# Recognition of an Aphanomyces START domain-containing protein by a nanobody

This site on a START domain-containing protein from Aphanomyces posed a mixed chemical problem. Aromatic and aliphatic side chains, spread over helices and loops, lay beside acids and other polar groups, so a binder had to cover nonpolar surface while leaving its neighbors either hydrated or paired. Nothing was assayed: all structures and effects on binding were computed predictions.

Target sequence: MATASRPDADYAAFGRESARMLMNRVSEKDTSVAWSHVKEYDGINISRGVVDDNDWNVIKAVGIVRCPARILADRLTDPKEMKTFDENTDVCNVLVDVDDRTKVLHVKAKAVFPTTARDFVVVTAKEESIESKNLTIVIASRSVKHDAAPLDPSYVRATTYLSGYVIRSTSTSACEVTMLVHMNLGGSLPSFVINMLAVDAPLHLIGKLRELYADPDSD

Starting nanobody (VHH): QLQLQESGPGLVKPSETLSLTCTVSGGSSSGGRILYGWIRQPPGKGLEWIGHIDNSGSTDYEPSLENRVTISVDTSKNQFSLKLSSVTAADTAVYYCARLEAGPLRSHRGQGTLVTVSS

Structure prediction before any mutation:
């Protein structure tokens, strides 16, 4: 049995707050981020967001996946699927299975020479809403500390400020996925690594979702 | 299996040009952007990025080294190279070549080769 550093109800509430924060940031209502366009490729749009008094930029990637929104959300929240759709993940451990919408995860990323591998500990939460027949599913993560994942000198412990997915149903068979990443990766990283993580990695990730889960037929 | 191997002189005199070649063998590509780079580790210090060249020929160099560094690729020989001009004792280091794929994000490096700058 995993040992929690706080009650499960606190994690559930923390997760709900993360989902609210992510929805606000993806919406045009959040003026705390100064967005600029970076790249468009194959219908995938990459933007970079500058946050005052924070040296780490926000990355936003938006694309259509021809998969029902609930099906895609189930894949994205399944810890066993994480290594499949996110090929930069080496290990994904569930530290706490809080409830049907909330988990505490310890994620270990693969090393990319010359950088040291990163790990991070997050509360991940899924929330759904339906407004005027429009289904939106939010999967949001923020870092926490947990006694079952002490610092390991083999890794640089990253901090997820706010990351996740907003999945908006566009039809019974398709959705628009917004991926948002805001992390302090720690240590020093060469600029080319930062640029690849900000552009090439999100493009590849959405492309992988299409490869794995989308219906190849044009509906 | 993709492998990288550094080659070149292990001893270089001050003011001369350090010249290394990395030979890439085996492996396959996902078709994405590929970066071919050089990294060094001076004695008792951490890893220092020198620069890279991508598969379109675009280069990016560490600013403090930019005026002394040239990285090039020879696709006919599956090789890429480093030239670092006007070396001093501060350039003594273990030099690594590396290949980074952008999708999926994967890296490979050589075993490293010690280059000593000494008269």
């Amino acid at each position: 049995m995993a040992t929690a550093s706080r009650p499960d109800a606190d994690y559930a509430a923390f997760g709900r707050e993360s989902a609210r924060m992510l929805m606000n940031r993806v919406s045009e209502k959040d003026t705390s981020v100064a967005w600029s366009h970076v790249k468009e490729y194959d219908g995938i749009n990459i933007s970079r967001g500058v946050v005052d008094d924070n040296d780490w930029n926000v990355i936003k990637a938006v694309g259509i996946v021809r998969c029902p929104a609930r099906i895609l959300a189930d894949r994205l929240t399944d810890p066993k699927e994480m290594k499949t759709f996110d090929e930069n993940t080496d290990v994904c451990n569930v530290l706490v299975d809080v409830d049907d919408r909330t988990k505490v995860l310890h994620v270990k990323a693969k090393a990319v020479f010359p950088t040291t591998a990163r790990d991070f500990v997050v509360v991940t939460a899924k929330e759904e809403s339906i407004e005027s027949k429009n289904l939106t599913i939010v999967i949001a993560s923020r870092s926490v500390k947990h006694d079952a994942a002490p610092l390991d000198p083999s890794y640089v412990r990253a901090t997820t400020y706010l990351s996740g997915y907003v999945i908006r149903s566009t039809s019974t068979s398709a959705c628009e996925v917004t991926m948002l990443v805001h992390m302090n990766l720690g240590g020093s990283l060469p600029s080319f690594v930062i640029n690849m993580l900000a552009v090439d990695a999100p493009l590849h990730l959405i492309g992988k979702l299409r490869e794995l889960y989308a219906d190849p037929d044009s509906d | 299996q993709l492998q990288l191997q550094e080659s070149g002189p292990g001893l270089v005199k001050p003011s001369e040009t350090l010249s290394l070649t990395c030979t890439v063998s085996g492996g396959s590509s996902s078709g994405g952007r590929i970066l071919y780079g050089w990294i060094r580790q001076p004695p008792g210090k951490g890893l220092e990025w020198i620069g890279h060249i991508d598969n379109s020929g675009s280069t990016d160099y560490e600013p403090s080294l930019e005026n002394r560094v040239t990285i090039s690729v020879d696709t006919s020989k599956n090789q890429f190279s480093l030239k670092l001009s006007s070396v001093t004792a501060a350039d003594t280091a273990v030099y690594y070549c590396a290949r980074l794929e952008a999708g999926p994000l994967r890296s490979h490096r050589g075993q490293g080769t010690l280059v000593t700058v000494s008269s």

Residues were numbered sequentially along each chain, without an antibody numbering scheme. In the starting model, the binder's framework residues Ile39, Leu47, Tyr96 and Arg109 gathered around target Phe113, while its Leu35, Trp49, His52 and Leu100 met target Phe192. CDR3 extended across target Met196 toward Glu87 and His204, and Arg33 of CDR1 formed a salt bridge with target Asp200. Each mutant was made from, and compared with, the current lead, meaning the best design up to that point.

1. Ala102Tyr, in CDR3, was predicted to diminish binding. The alanine had rested against target Asp200, and with tyrosine the binder could not be placed reliably. A phenol ring probably needed more room than the helical surface there allowed. The starting design remained the current lead.

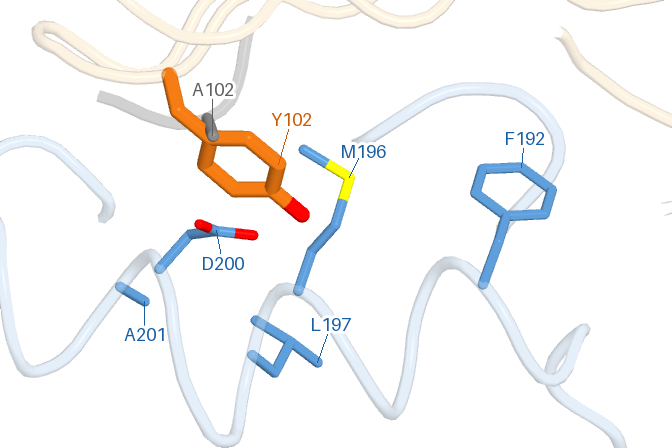
Ala102Tyr overlaid on the earlier pose near target Met196 and Asp200, with the old side chain gray, the new one orange and target residues blue. Here and below, any dashes link polar atoms that lie close in one sampled model; the text counts only contacts that most of the models share.

2. Ser107Ile, also in CDR3, diminished predicted binding. The serine had made a hydrogen bond to the backbone of target Phe113. Isoleucine offered a branched hydrocarbon in place of the hydroxyl, so either the missing bond or the added bulk may have been responsible. The mutant's pose was too uncertain to tell.

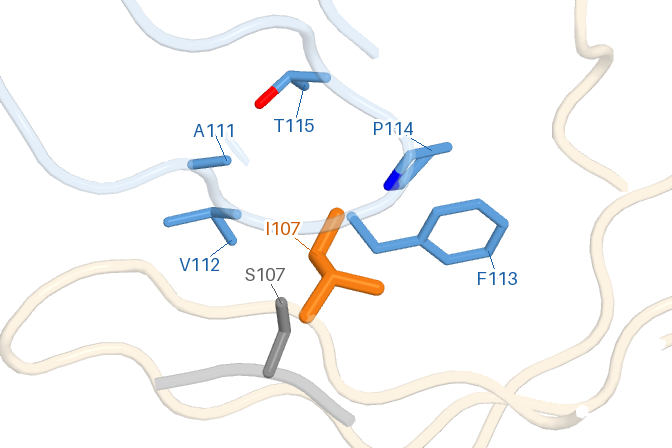
Ser107Ile superimposed on the earlier pose, beside target Val112, Phe113 and Pro114.

3. The CDR2 edit His52Met was predicted to boost binding, and this mutant became the current lead. Both side chains lay against target Phe192. A flexible, nonpolar thioether was a plausible partner for an aromatic ring, but the unchanged contacts did not themselves explain the gain.

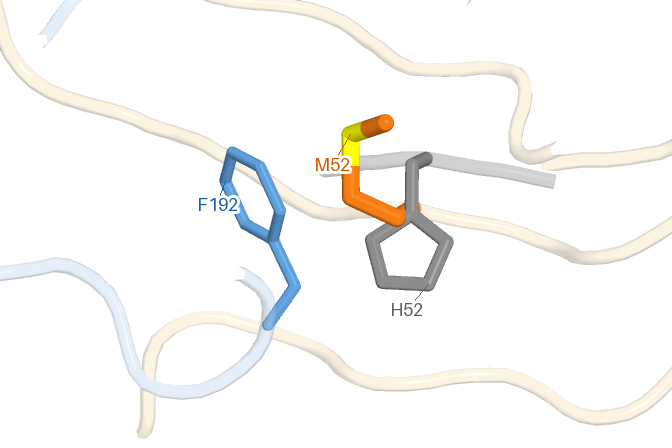
His52Met beside target Phe192.

4. With Leu100Ser, in CDR3, predicted binding diminished sharply. The leucine had bridged target Val112, Phe192 and Met196, joining the loop and helical portions of the nonpolar surface. The mutant had no dependable pose. Serine was presumably too short to fill that space and too polar for its walls.

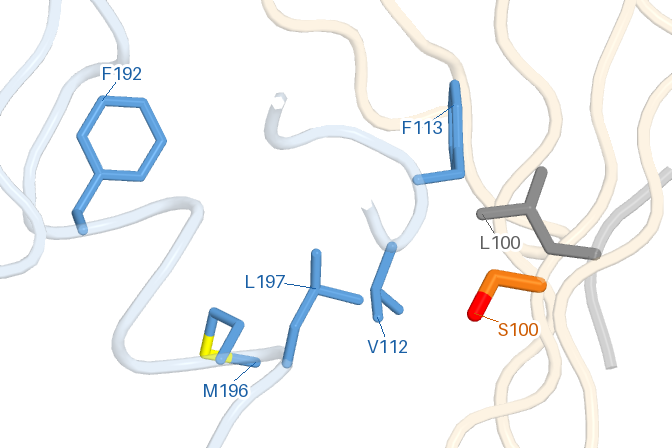
Leu100Ser among target Val112, Phe192 and Met196.

5. Leu35His, in CDR1, was predicted to diminish binding. Leucine had touched both Phe192 and Met196 of the target, whereas histidine kept only Met196. Binder Arg33 also came close to the like charge of target Lys39. Poorer nonpolar coverage and repulsion may both have contributed.

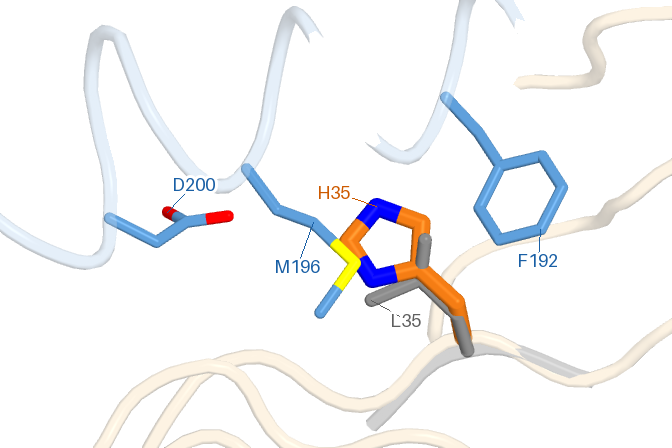
Leu35His with target Phe192, Met196 and Asp200.

6. The CDR3 mutant Leu105Asn showed greatly diminished binding in the calculation. The leucine had nestled among target Asn88, Val112 and Met196, and no convincing complex emerged without it. Since asparagine was not much smaller, the likely difficulty was taking an amide out of water into largely nonpolar surroundings.

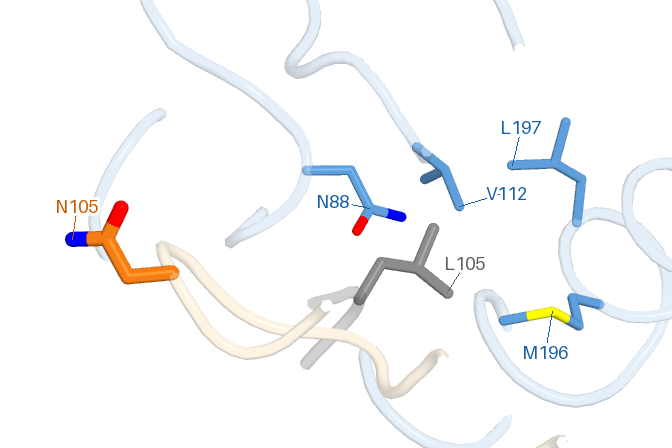
Leu105Asn overlaid on the earlier pose, with target Asn88, Val112, Met196 and Leu197.

7. Pro104Leu, at the neighboring position, boosted predicted binding and joined Met52 in the current lead. Leucine met the same target residues as proline, Glu87 and His204. Elsewhere, binder Leu105 gained contact with target Leu197 and Ala201, while binder Leu100 drew away from target Val112 and Phe192. Removing the proline's backbone constraint may have let CDR3 settle more favorably against the helix.

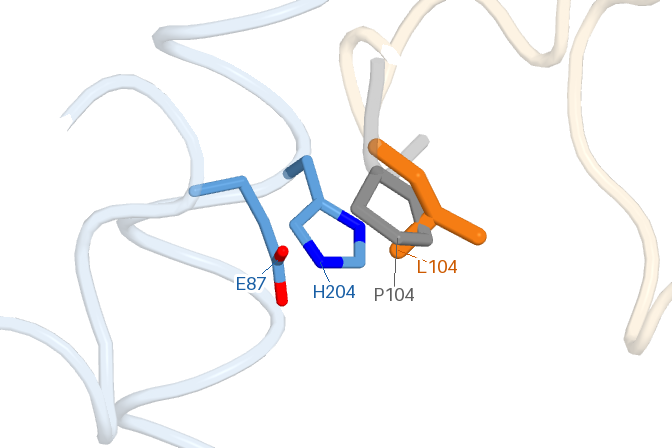
Pro104Leu next to target Glu87 and His204.

8. Gly103His + Leu105Gln, both in CDR3, was predicted to diminish binding severely. The glycine had only grazed target Glu87, Asp200, Ala201 and His204, while the leucine had sat against target Asn88, Val112, Met196, Leu197 and Ala201. The mutant's placement was uncertain. Crowding at 103 and polarity at 105 were both plausible causes, but their effects could not be separated.

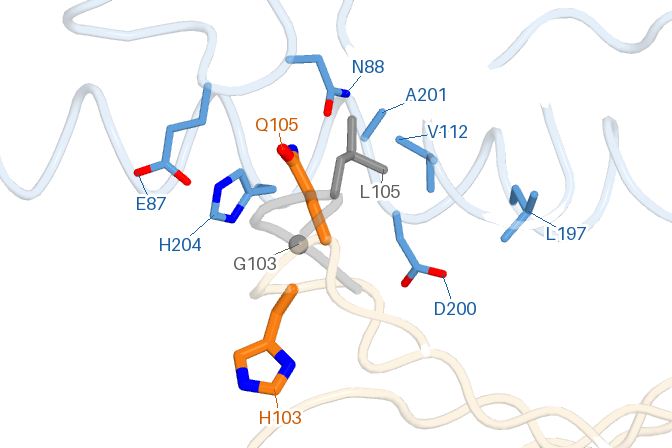
Gly103His + Leu105Gln amid target Glu87, Asn88, Val112, Leu197, Asp200 and His204.

9. Arg33Leu + Asp60Gly, in CDR1 and CDR2, greatly diminished modelled binding. At 33, the salt bridge to target Asp200 gave way to a backbone hydrogen bond. In the current lead, binder Asp60 had hydrogen-bonded to target Ser191 and the backbone of Phe192, but glycine merely brushed the surface. The binder shifted, gaining some nonpolar contacts through Trp49 and Leu35 while its Leu100 and Ala102 lost target Met196. The original polar links may have held it in register, though neither edit could be blamed alone.

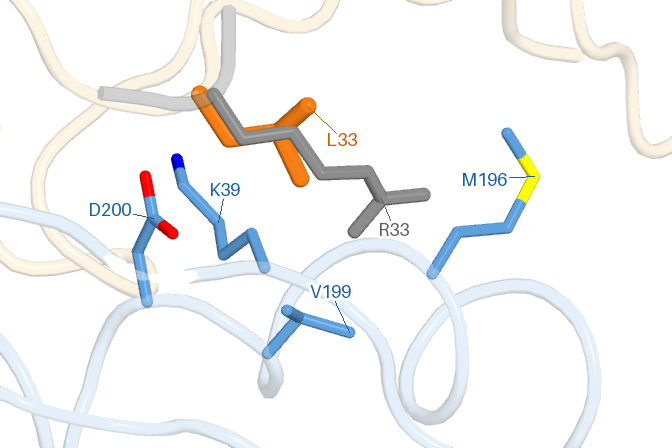
Arg33Leu near target Lys39, Met196, Val199 and Asp200, with the old binder laid onto the new pose.

10. Asp60Lys, made alone, was predicted to diminish binding markedly. The aspartate's carboxylate had been suited to accepting hydrogen bonds from target Ser191 and the Phe192 backbone. Lysine, longer and positively charged, probably could not take over that role, and the model found no trustworthy arrangement of the complex.

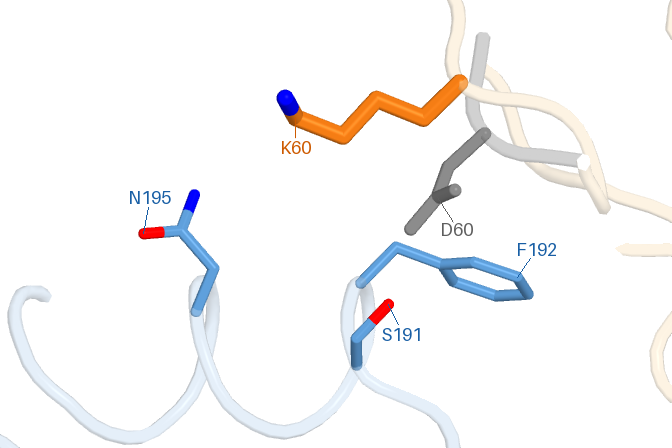
Asp60Lys beside target Ser191, Phe192 and Asn195.

11. Leu35Met diminished computed binding. Methionine retained the leucine's contacts with target Phe192 and Met196, and the binder added contacts from Arg33 to target Asp200 and from Leu100 to target Phe192. The contacts therefore did not account for the decline.

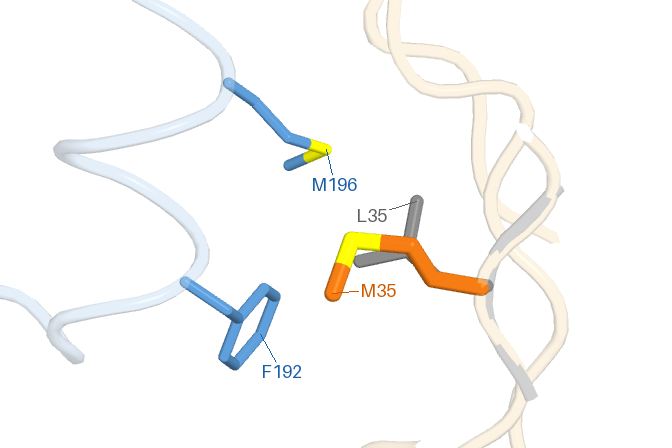
Leu35Met against target Phe192 and Met196.

12. At the base of CDR3, Ala98Trp was predicted to diminish binding substantially. Alanine had touched target Phe113, and the indole reached Phe192 as well. However, binder Leu35 lost target Met196, and binder Leu105 lost target Ala201. The large ring may have won its extra contact by wedging other parts of the interface apart.

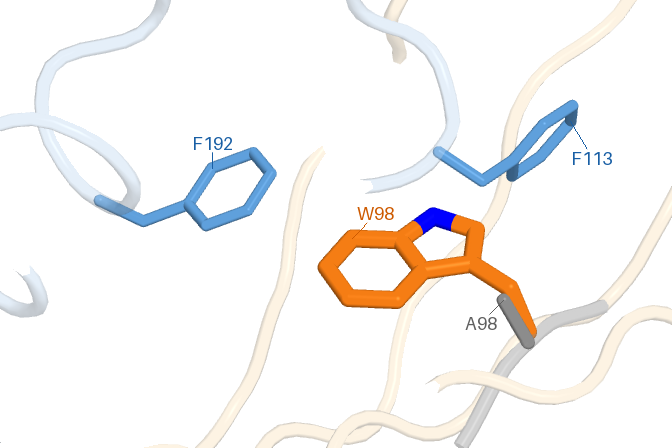
Ala98Trp with target Phe113 and Phe192.

13. Ala102Val strongly diminished predicted binding. In the current lead, the alanine's methyl group lay against target Met196 and Asp200, and valine left the pose unresolved. Together with the tyrosine mutant, this suggested a gap too tight for even a modest increase in bulk.

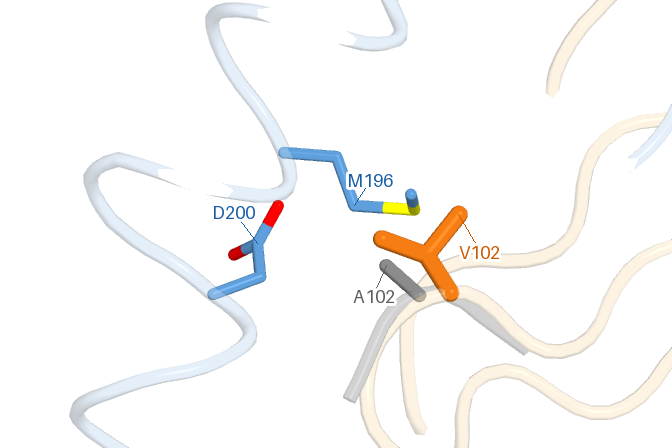
Ala102Val facing target Met196 and Asp200.

14. Met52His + Leu105Phe was predicted to boost binding, and both edits passed into the current lead alongside Leu104. The restored histidine met target Phe192, as methionine had. Phenylalanine kept the leucine's target partners, Asn88, Val112, Met196, Leu197 and Ala201, and extended to Glu87. Binder Leu100 regained target Phe192, while binder Leu35 lost target Met196. Fuller occupation of the space by the ring was a reasonable interpretation, although Leu105Phe was never examined alone.

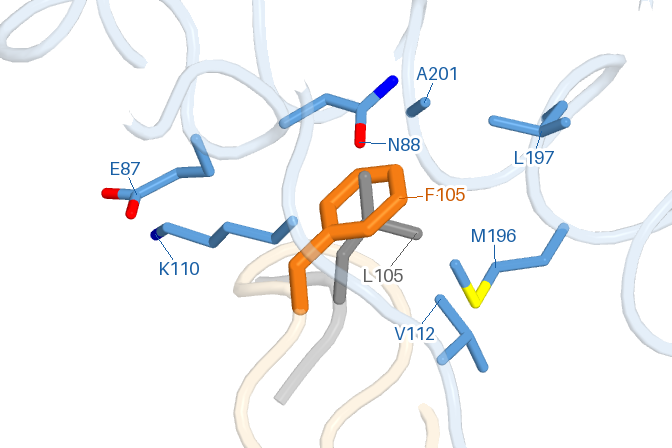
Leu105Phe among target Glu87, Asn88, Val112, Met196, Leu197 and Ala201.

15. With Asp60Asn, expected binding diminished steeply. The hydrogen bonds to target Ser191 and the Phe192 backbone disappeared, leaving only a glancing contact with Ser191. Because asparagine nearly matched aspartate in size and shape, this result, like that for lysine, pointed to a need for the carboxylate itself.

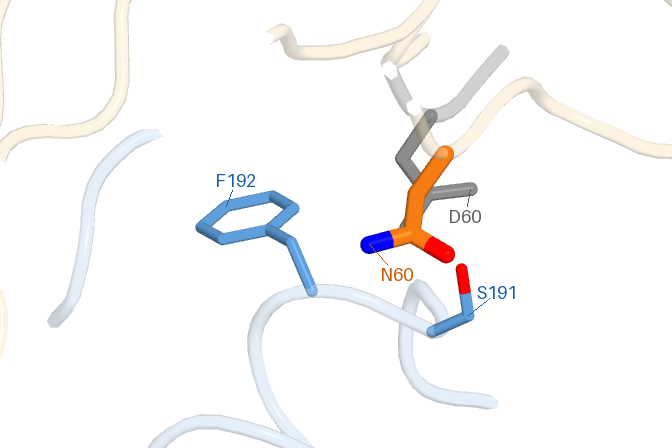
Asp60Asn near target Ser191 and Phe192.

16. Phe105Asn was predicted to diminish binding greatly. The ring had spanned the target from loop residues Glu87, Asn88 and Val112 to helical Met196, Leu197 and Ala201, and the mutant could not be positioned with any certainty. As before, an amide appeared to be a poor substitute for hydrocarbon here.

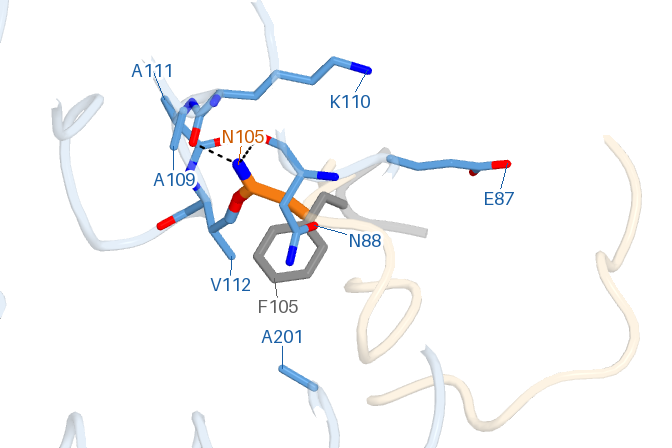
Phe105Asn with target Glu87, Asn88, Lys110, Val112 and Ala201.

17. Leu104Asn diminished modelled binding, so the current lead kept its leucine. Both residues lay against target Glu87 and His204, and the contacts offered no clear explanation. Despite these polar neighbors, the amide gained no evident hydrogen bond, and may have shed water without compensation.

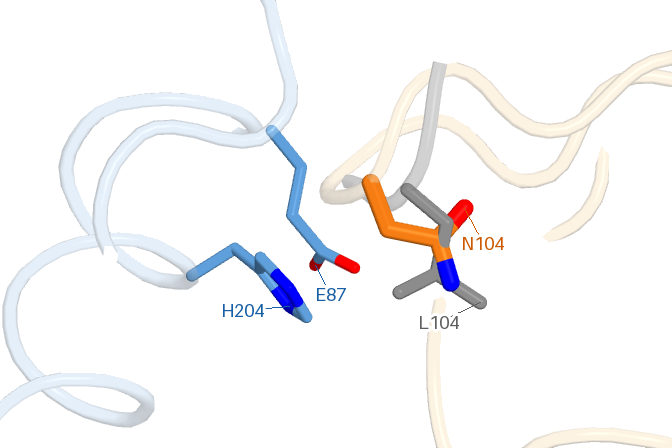
Leu104Asn beside target Glu87 and His204.

The best design overall was mutant 14. Because position 52 had returned to histidine, it differed from the start only by Pro104Leu + Leu105Phe. Its predicted binding was far better than that of the starting nanobody, and its interface was modelled with confidence.

Final sequence: QLQLQESGPGLVKPSETLSLTCTVSGGSSSGGRILYGWIRQPPGKGLEWIGHIDNSGSTDYEPSLENRVTISVDTSKNQFSLKLSSVTAADTAVYYCARLEAGLFRSHRGQGTLVTVSS

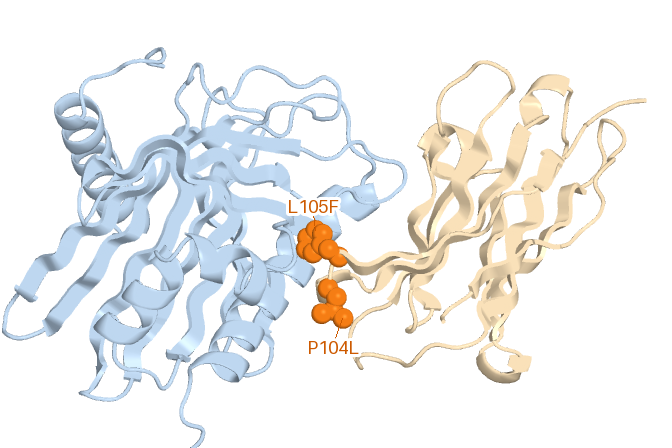
The whole final complex, with the target pale blue, the binder pale orange and the changed side chains, Leu104 and Phe105, as orange spheres.

The predictions favored a nonpolar center supplied by the binder's CDR3: leucine at 100 against target Phe192 and Met196, leucine at 104 beside target Glu87 and His204, and a large hydrophobic residue at 105, phenylalanine in the best design, between target Val112 and the helix bearing Leu197. At binder position 35 they preferred leucine to histidine or methionine, whereas both histidine and methionine appeared at 52 in improved designs. The framework contacts around target Phe113 persisted but were never varied.

Among polar contacts, the predictions favored binder Asp60 for its hydrogen bonds to target Ser191 and the Phe192 backbone, and serine over isoleucine at 107. Binder Arg33 kept its salt bridge to target Asp200, though its separate contribution was not established. The changes they disfavored in the binder were polar side chains at 100, 104 or 105, loss of the carboxylate at 60, and added bulk at Ala98 or Ala102.